User: An exposed phenylalanine sits amid the helices of this site on a HEAT repeat-containing protein from Alphaproteobacteria.

The target sequence is: MPSGLDRHIQEFDGQNITVLAEARVACGSAPGYLEELVALCADPRASVADGATWILKAELEDGLALPQEMTARLVASLGDLPSWQARLHLCQSVEALDLSADQAETVIRWAQALSNHDRPFLRAWSLHVIVTLARRFDSHRAEAEAALAAAEADPAASVRARARRLH

The starting minibinder is: DERERREAELSRILRELRRLLAERKAGRADRSPEGEREEDELLDALFELTARPSVPITAADEILREFDE

How does the binder sit there?

Reply: That residue is the target's Phe121, and the binder's second and third helices both lie against it. The loop between them reaches target Trp54 and Glu61, while binder carboxylates meet several target arginines. All structures and effects here come from computation, with none measured in the lab.

User: With the starting design as the parent, what do the binder swaps F47L, D61E and L64M do?

Reply: They are predicted to impair binding. Binder Phe47 lies against target Ala124, Trp125, His128 and Arg162; leucine loses Trp125 and His128, touching Phe121 and Ser158 instead. Binder Glu61 keeps the salt bridge to target Arg119 but leaves Trp84, and Met64 keeps leucine's partners. The lost aromatic contacts may matter, though no swap is isolated.

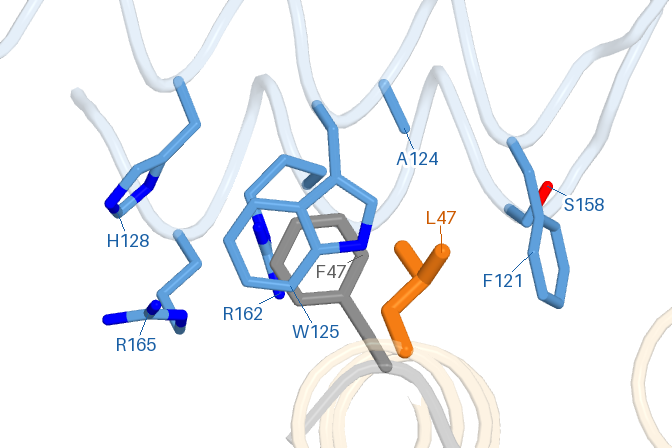
F47L near target Trp125, His128 and Arg162, with the old side chain gray, the new one orange and target residues blue. Only one of the repeated predictions is pictured each time, with dashes for its possible hydrogen bonds; the description keeps to bonds found in a majority of the models.

User: What about L43I, P53I and D61W?

Reply: Predicted binding is much weaker. In the binder's loop, Pro53 nestles among target Trp54, Lys57, Ala58 and Glu61, with a backbone hydrogen bond to Trp54. Isoleucine retains only side-chain contact with Trp54 and Ala58. Binder Trp61 reaches target Leu88 but gives up the Arg119 salt bridge, and Ile43 loses target Ala157.

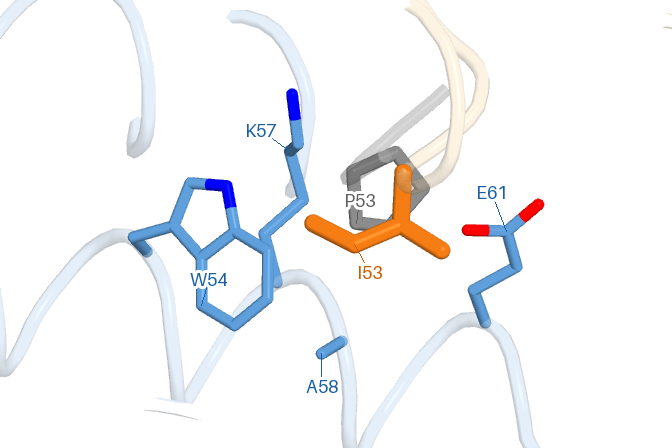
P53I beside target Trp54, Lys57, Ala58 and Glu61.

User: And P53R with F67I?

Reply: This pair is expected to hurt. Binder Arg53 gains a salt bridge to target Asp62, but loses Lys57 and brings its positive charge near the target's Arg24. Binder Ile67 loses phenylalanine's faint touch on target Ala157. Proline's rigid ring may shape the loop in a way a flexible side chain cannot.

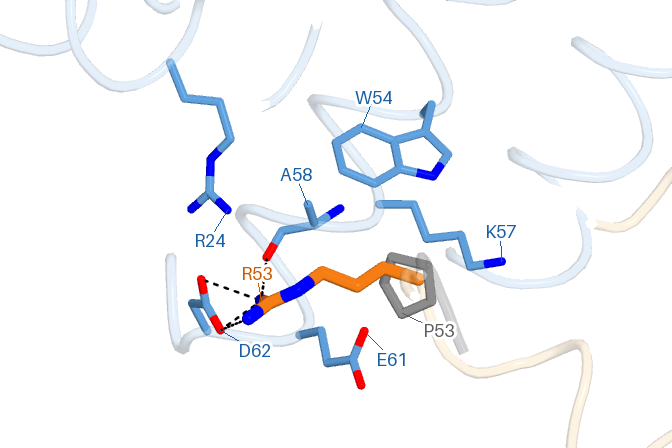
P53R with target Arg24, Trp54, Glu61 and Asp62.

User: How does the mutant with D40M, L43I and R52F fare?

Reply: Its predicted binding is weaker. Two salt bridges disappear, from binder Asp40 to target Arg164 and from binder Arg52 to target Glu61, leaving only uncharged contacts at those positions. Binder Ile43 holds target Ser158 but loses Ala157 and Ala161, and binder Phe47 slips off target Trp125 and His128. The cost cannot be assigned to one swap.

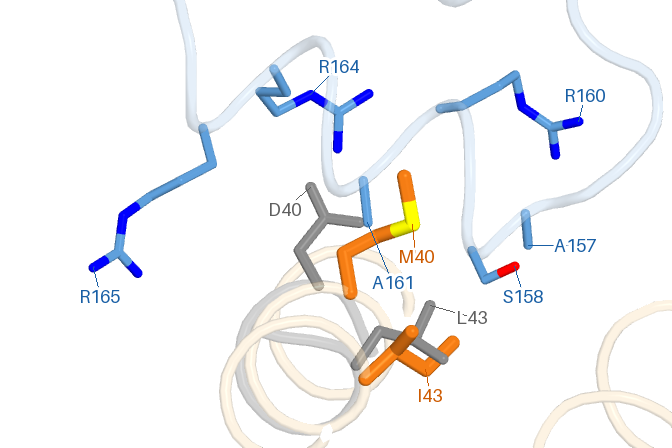
D40M and L43I near target Ser158, Ala161 and Arg164.

User: What happens with R24K, D40E and A60D?

Reply: They are predicted to impair binding severely. Binder Lys24 no longer sits near the like charge of target Arg160, and Glu40 keeps the Arg164 salt bridge, so both look mild. Binder Ala60, in the third helix, rests against target Phe121, and aspartate loses that contact. A carboxylate probably fits poorly where a methyl group meets an aromatic ring.

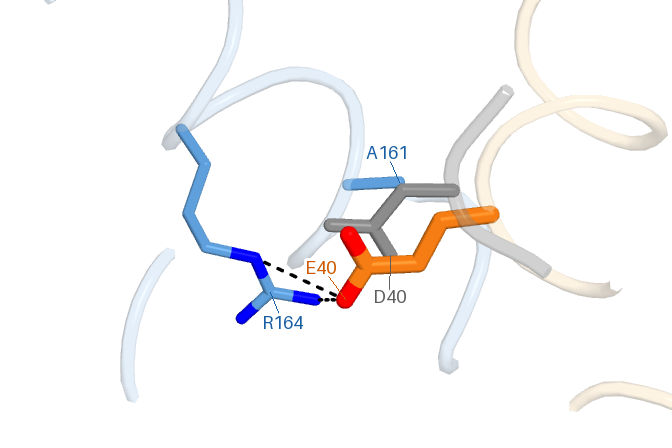
D40E beside target Ala161 and Arg164.

User: And D30E, D40E and I57S?

Reply: The combination is expected to hurt. Binder Ile57, also in the third helix, spans target Trp84, Gln85, Leu88 and Phe121, whereas small, polar serine reaches only Trp84. That likely leaves a largely hydrophobic patch underfilled. Binder position 30 makes no steady contact either way, and Glu40 still pairs with target Arg164.

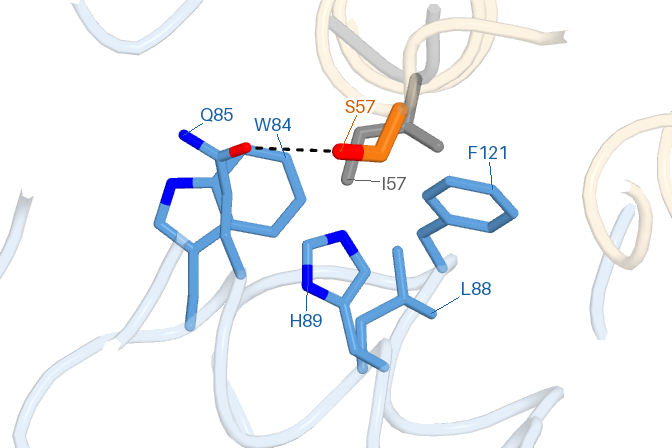
I57S among target Trp84, Gln85, Leu88 and Phe121.

User: What do D44E and R65E do?

Reply: Predicted binding stays about the same. Binder Asp44 forms salt bridges with target Arg162 and Arg165; glutamate touches both but pairs only with Arg162. Binder Glu65 removes a like-charge approach to target Arg119, yet hardly reaches the target. Small gains and losses may cancel, and the parent is retained.

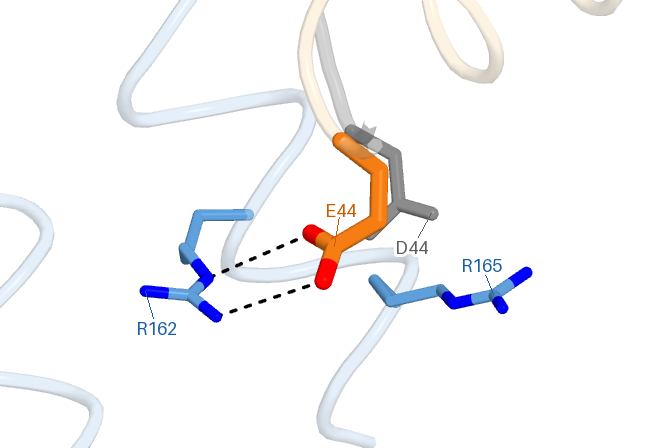
D44E with target Arg162 and Arg165.

User: How about E48W, P53Q and D61W?

Reply: Binding is predicted to be weaker. Binder Trp48 trades a salt bridge with target Arg162 for contact with Trp125 and His128. Binder Gln53 hydrogen bonds to target Arg24 and Asp62 but loses Lys57. Binder Trp61 drops the Arg119 salt bridge and lies against target Trp84 and Leu88, both of which binder Ile57 loses, suggesting that the two compete for space.

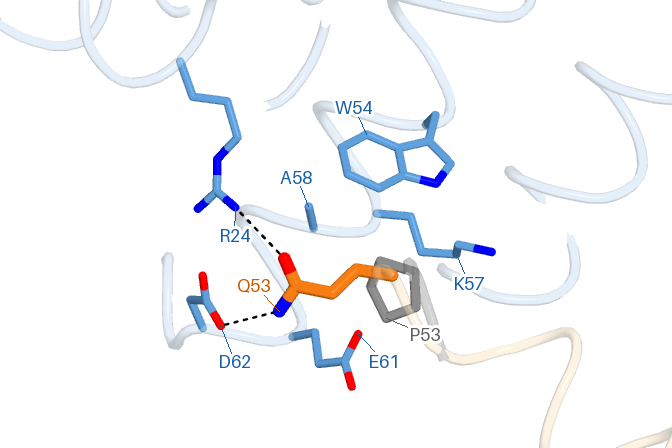
P53Q near target Arg24, Trp54, Glu61 and Asp62.

User: And R52Y with D61K?

Reply: These swaps are expected to hurt badly. Binder Tyr52 still touches target Glu61, but without a salt bridge. Binder Lys61 keeps only target Phe121, losing Trp84 and Arg119. Putting a positive charge where aspartate paired with an arginine is a plausible cause.

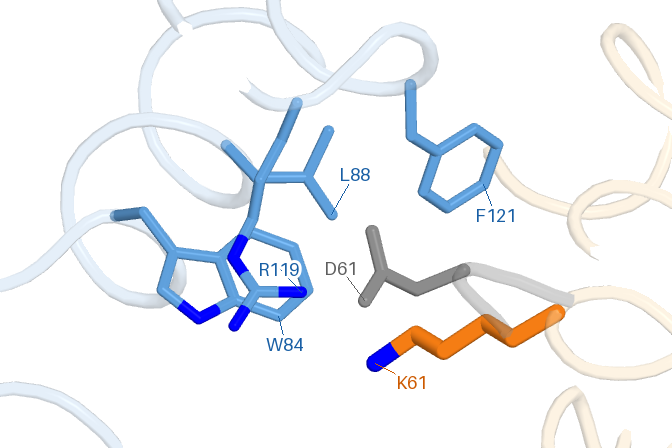
D61K with target Trp84, Arg119 and Phe121.

User: What comes of A60Q and F67H?

Reply: Predicted binding falls sharply. Binder Gln60 loses target Phe121, as aspartate did, and His67 loses a marginal contact with target Ala157. Elsewhere, binder Pro53 leaves target Lys57 and binder Ile57 leaves target Gln85. Both replacements of Ala60 appear in much weaker mutants, which suggests little room there for a larger, polar side chain.

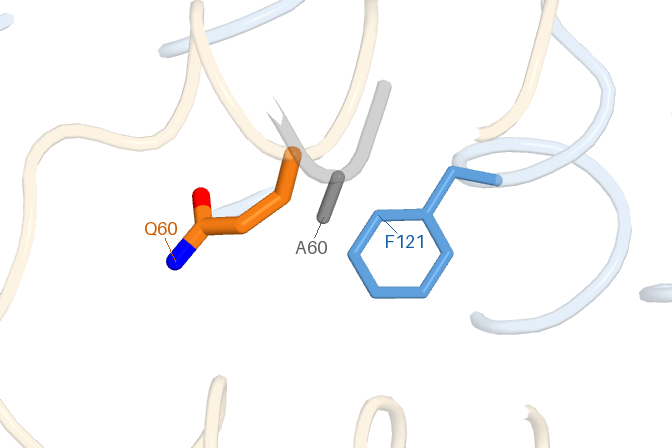
A60Q beside target Phe121.

User: What about R6L, L43I and E48A?

Reply: They leave predicted binding essentially unchanged, so the parent stays. Binder Arg6 only grazes target Glu61, and leucine makes no steady contact. Binder Ile43 keeps target Ser158 and Ala161, while Ala48 gives up the Arg162 salt bridge. That bridge seems dispensable, and L43I alone probably does not explain the earlier losses.

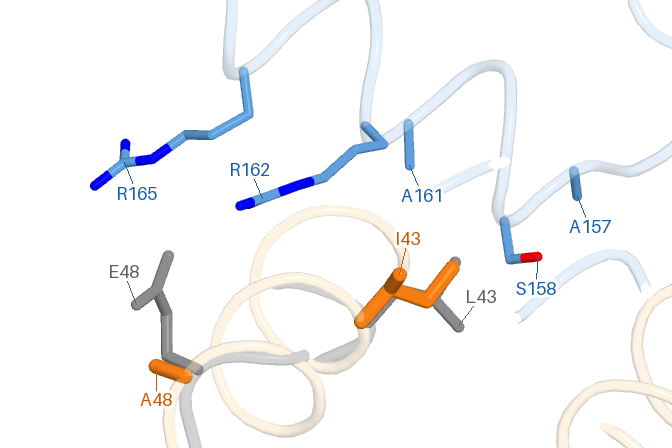
L43I and E48A near target Ser158, Ala161 and Arg162.

User: And F47W, I57W and D61Y?

Reply: This mutant is predicted to impair binding greatly. Binder Trp47 keeps phenylalanine's partners and adds target Phe121. Binder Trp57, however, abandons isoleucine's patch for target Phe12, Ile17, Trp54 and His89. Binder Tyr61 loses the Arg119 salt bridge, and Ala60 comes off Phe121. The added bulk may unseat the third helix.

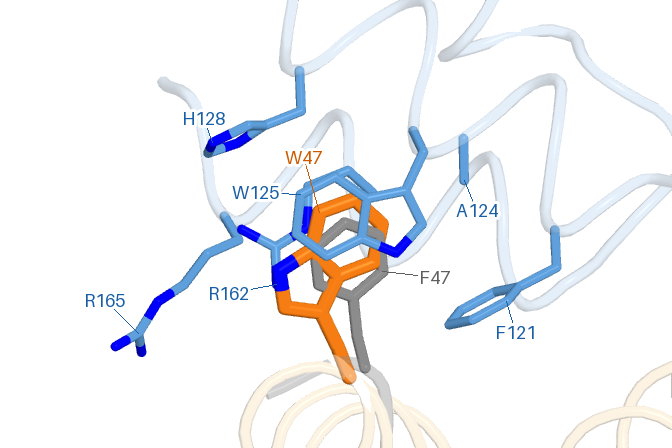
F47W among target Phe121, Trp125, His128 and Arg162.

User: What do D40E and R52M do together?

Reply: They are expected to hurt. Binder Glu40 forms salt bridges with target Arg160 and Arg164, while Met52 loses the one to target Glu61. Binder Leu43 also loses target Ala161, as in every mutant with D40E, and binder Ala51 loses its backbone hydrogen bond to target Lys57. The longer acid may nudge the second helix out of place.

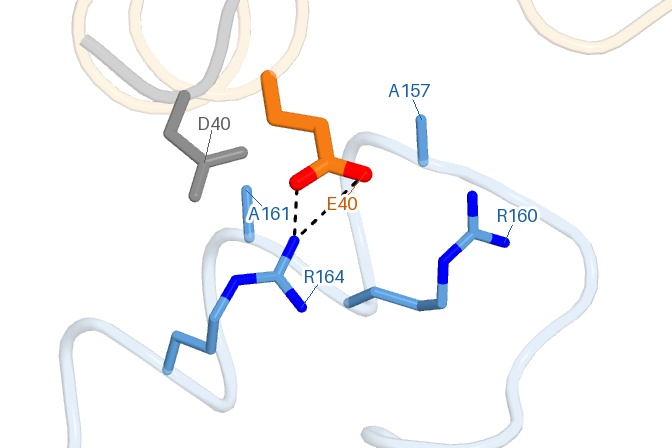
D40E with target Arg160, Ala161 and Arg164.

User: How do L64F and E69A fare?

Reply: They are predicted to improve binding, and this mutant becomes the parent. Binder Phe64 meets target Phe121 and Ser158, as leucine did, but its ring may cover them more fully. Binder position 69 has no steady contact before or after. Nearby, binder Phe67 settles against target Ala157 and gains a backbone hydrogen bond to it. Phe64 is the likelier contributor, although the swaps are not separated.

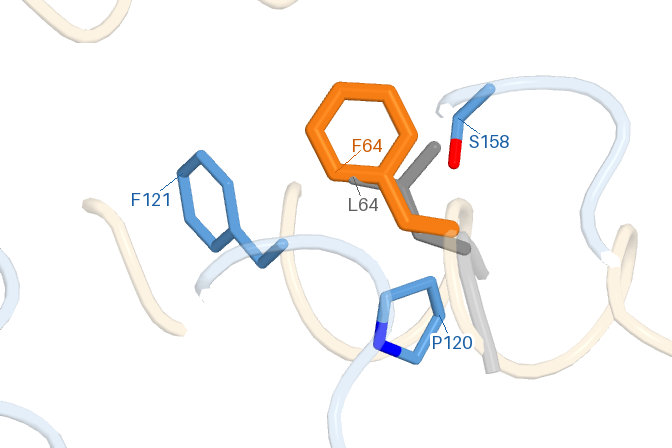
L64F beside target Pro120, Phe121 and Ser158.

User: On that parent, what about A29P, D44N and T58V?

Reply: Predicted binding is about level, so these are not carried forward. Binder Asn44 replaces aspartate's salt bridges with hydrogen bonds to target Arg162 and the backbone of Ala161, apparently a fair exchange. Binder position 29 stays clear of the target, and Val58 only brushes target Trp84 and Gln85, like threonine.

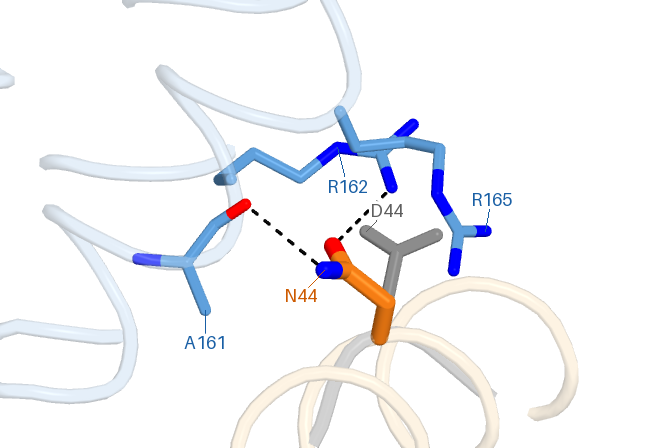
D44N with target Ala161, Arg162 and Arg165.

User: And E39L, D44N and R52F?

Reply: Predicted binding is stronger, and all three are kept. Binder Asn44 makes the same hydrogen bonds, and Leu43 regains target Ala161, but both also happen in the previous mutant. Binder Leu39 only skims target Ala157, as glutamate did, and Phe52 gives up the salt bridge to target Glu61. The contacts do not explain the gain. They do suggest that losing this bridge need not account for the earlier weaker mutants.

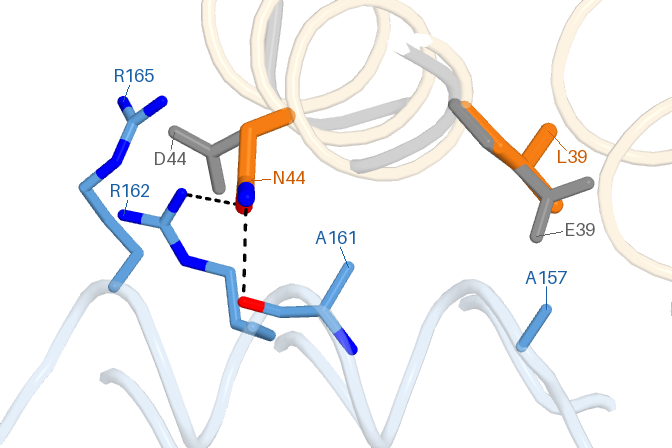
D44N and E39L near target Ala157, Ala161, Arg162 and Arg165.

User: Which design is best overall?

Reply: The one carrying E39L, D44N, R52F, L64F and E69A. Its predicted binding is much stronger than the starting design's, and its modelled interface is confident.

Its sequence is: DERERREAELSRILRELRRLLAERKAGRADRSPEGERELDELLNALFELTAFPSVPITAADEIFREFDA

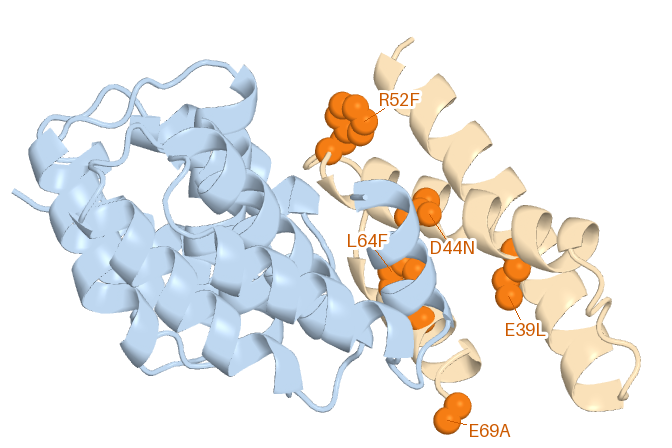
The final complex, with the target pale blue, the binder pale orange and side chains that differ from the start as orange spheres.

User: So what does this target want from a binder?

Reply: The predictions favor close, nonpolar cover around target Phe121: a small alanine at binder position 60, a phenylalanine at 64, and an isoleucine at 57 that also reaches target Trp84 and Leu88. They also favor binder Phe47 against target Trp125 and His128, and Pro53 against target Trp54.

Among polar contacts, they favor short acids at binder positions 61 and 40, paired with target Arg119 and Arg164. Position 44 accepts an acid or asparagine, and the salt bridges from 48 and 52 appear optional.

They argue against larger, polar residues at binder position 60, serine or tryptophan at 57, aromatic bulk or positive charge at 61, and replacing Pro53. Because every mutant combines swaps, each of these preferences is an inference.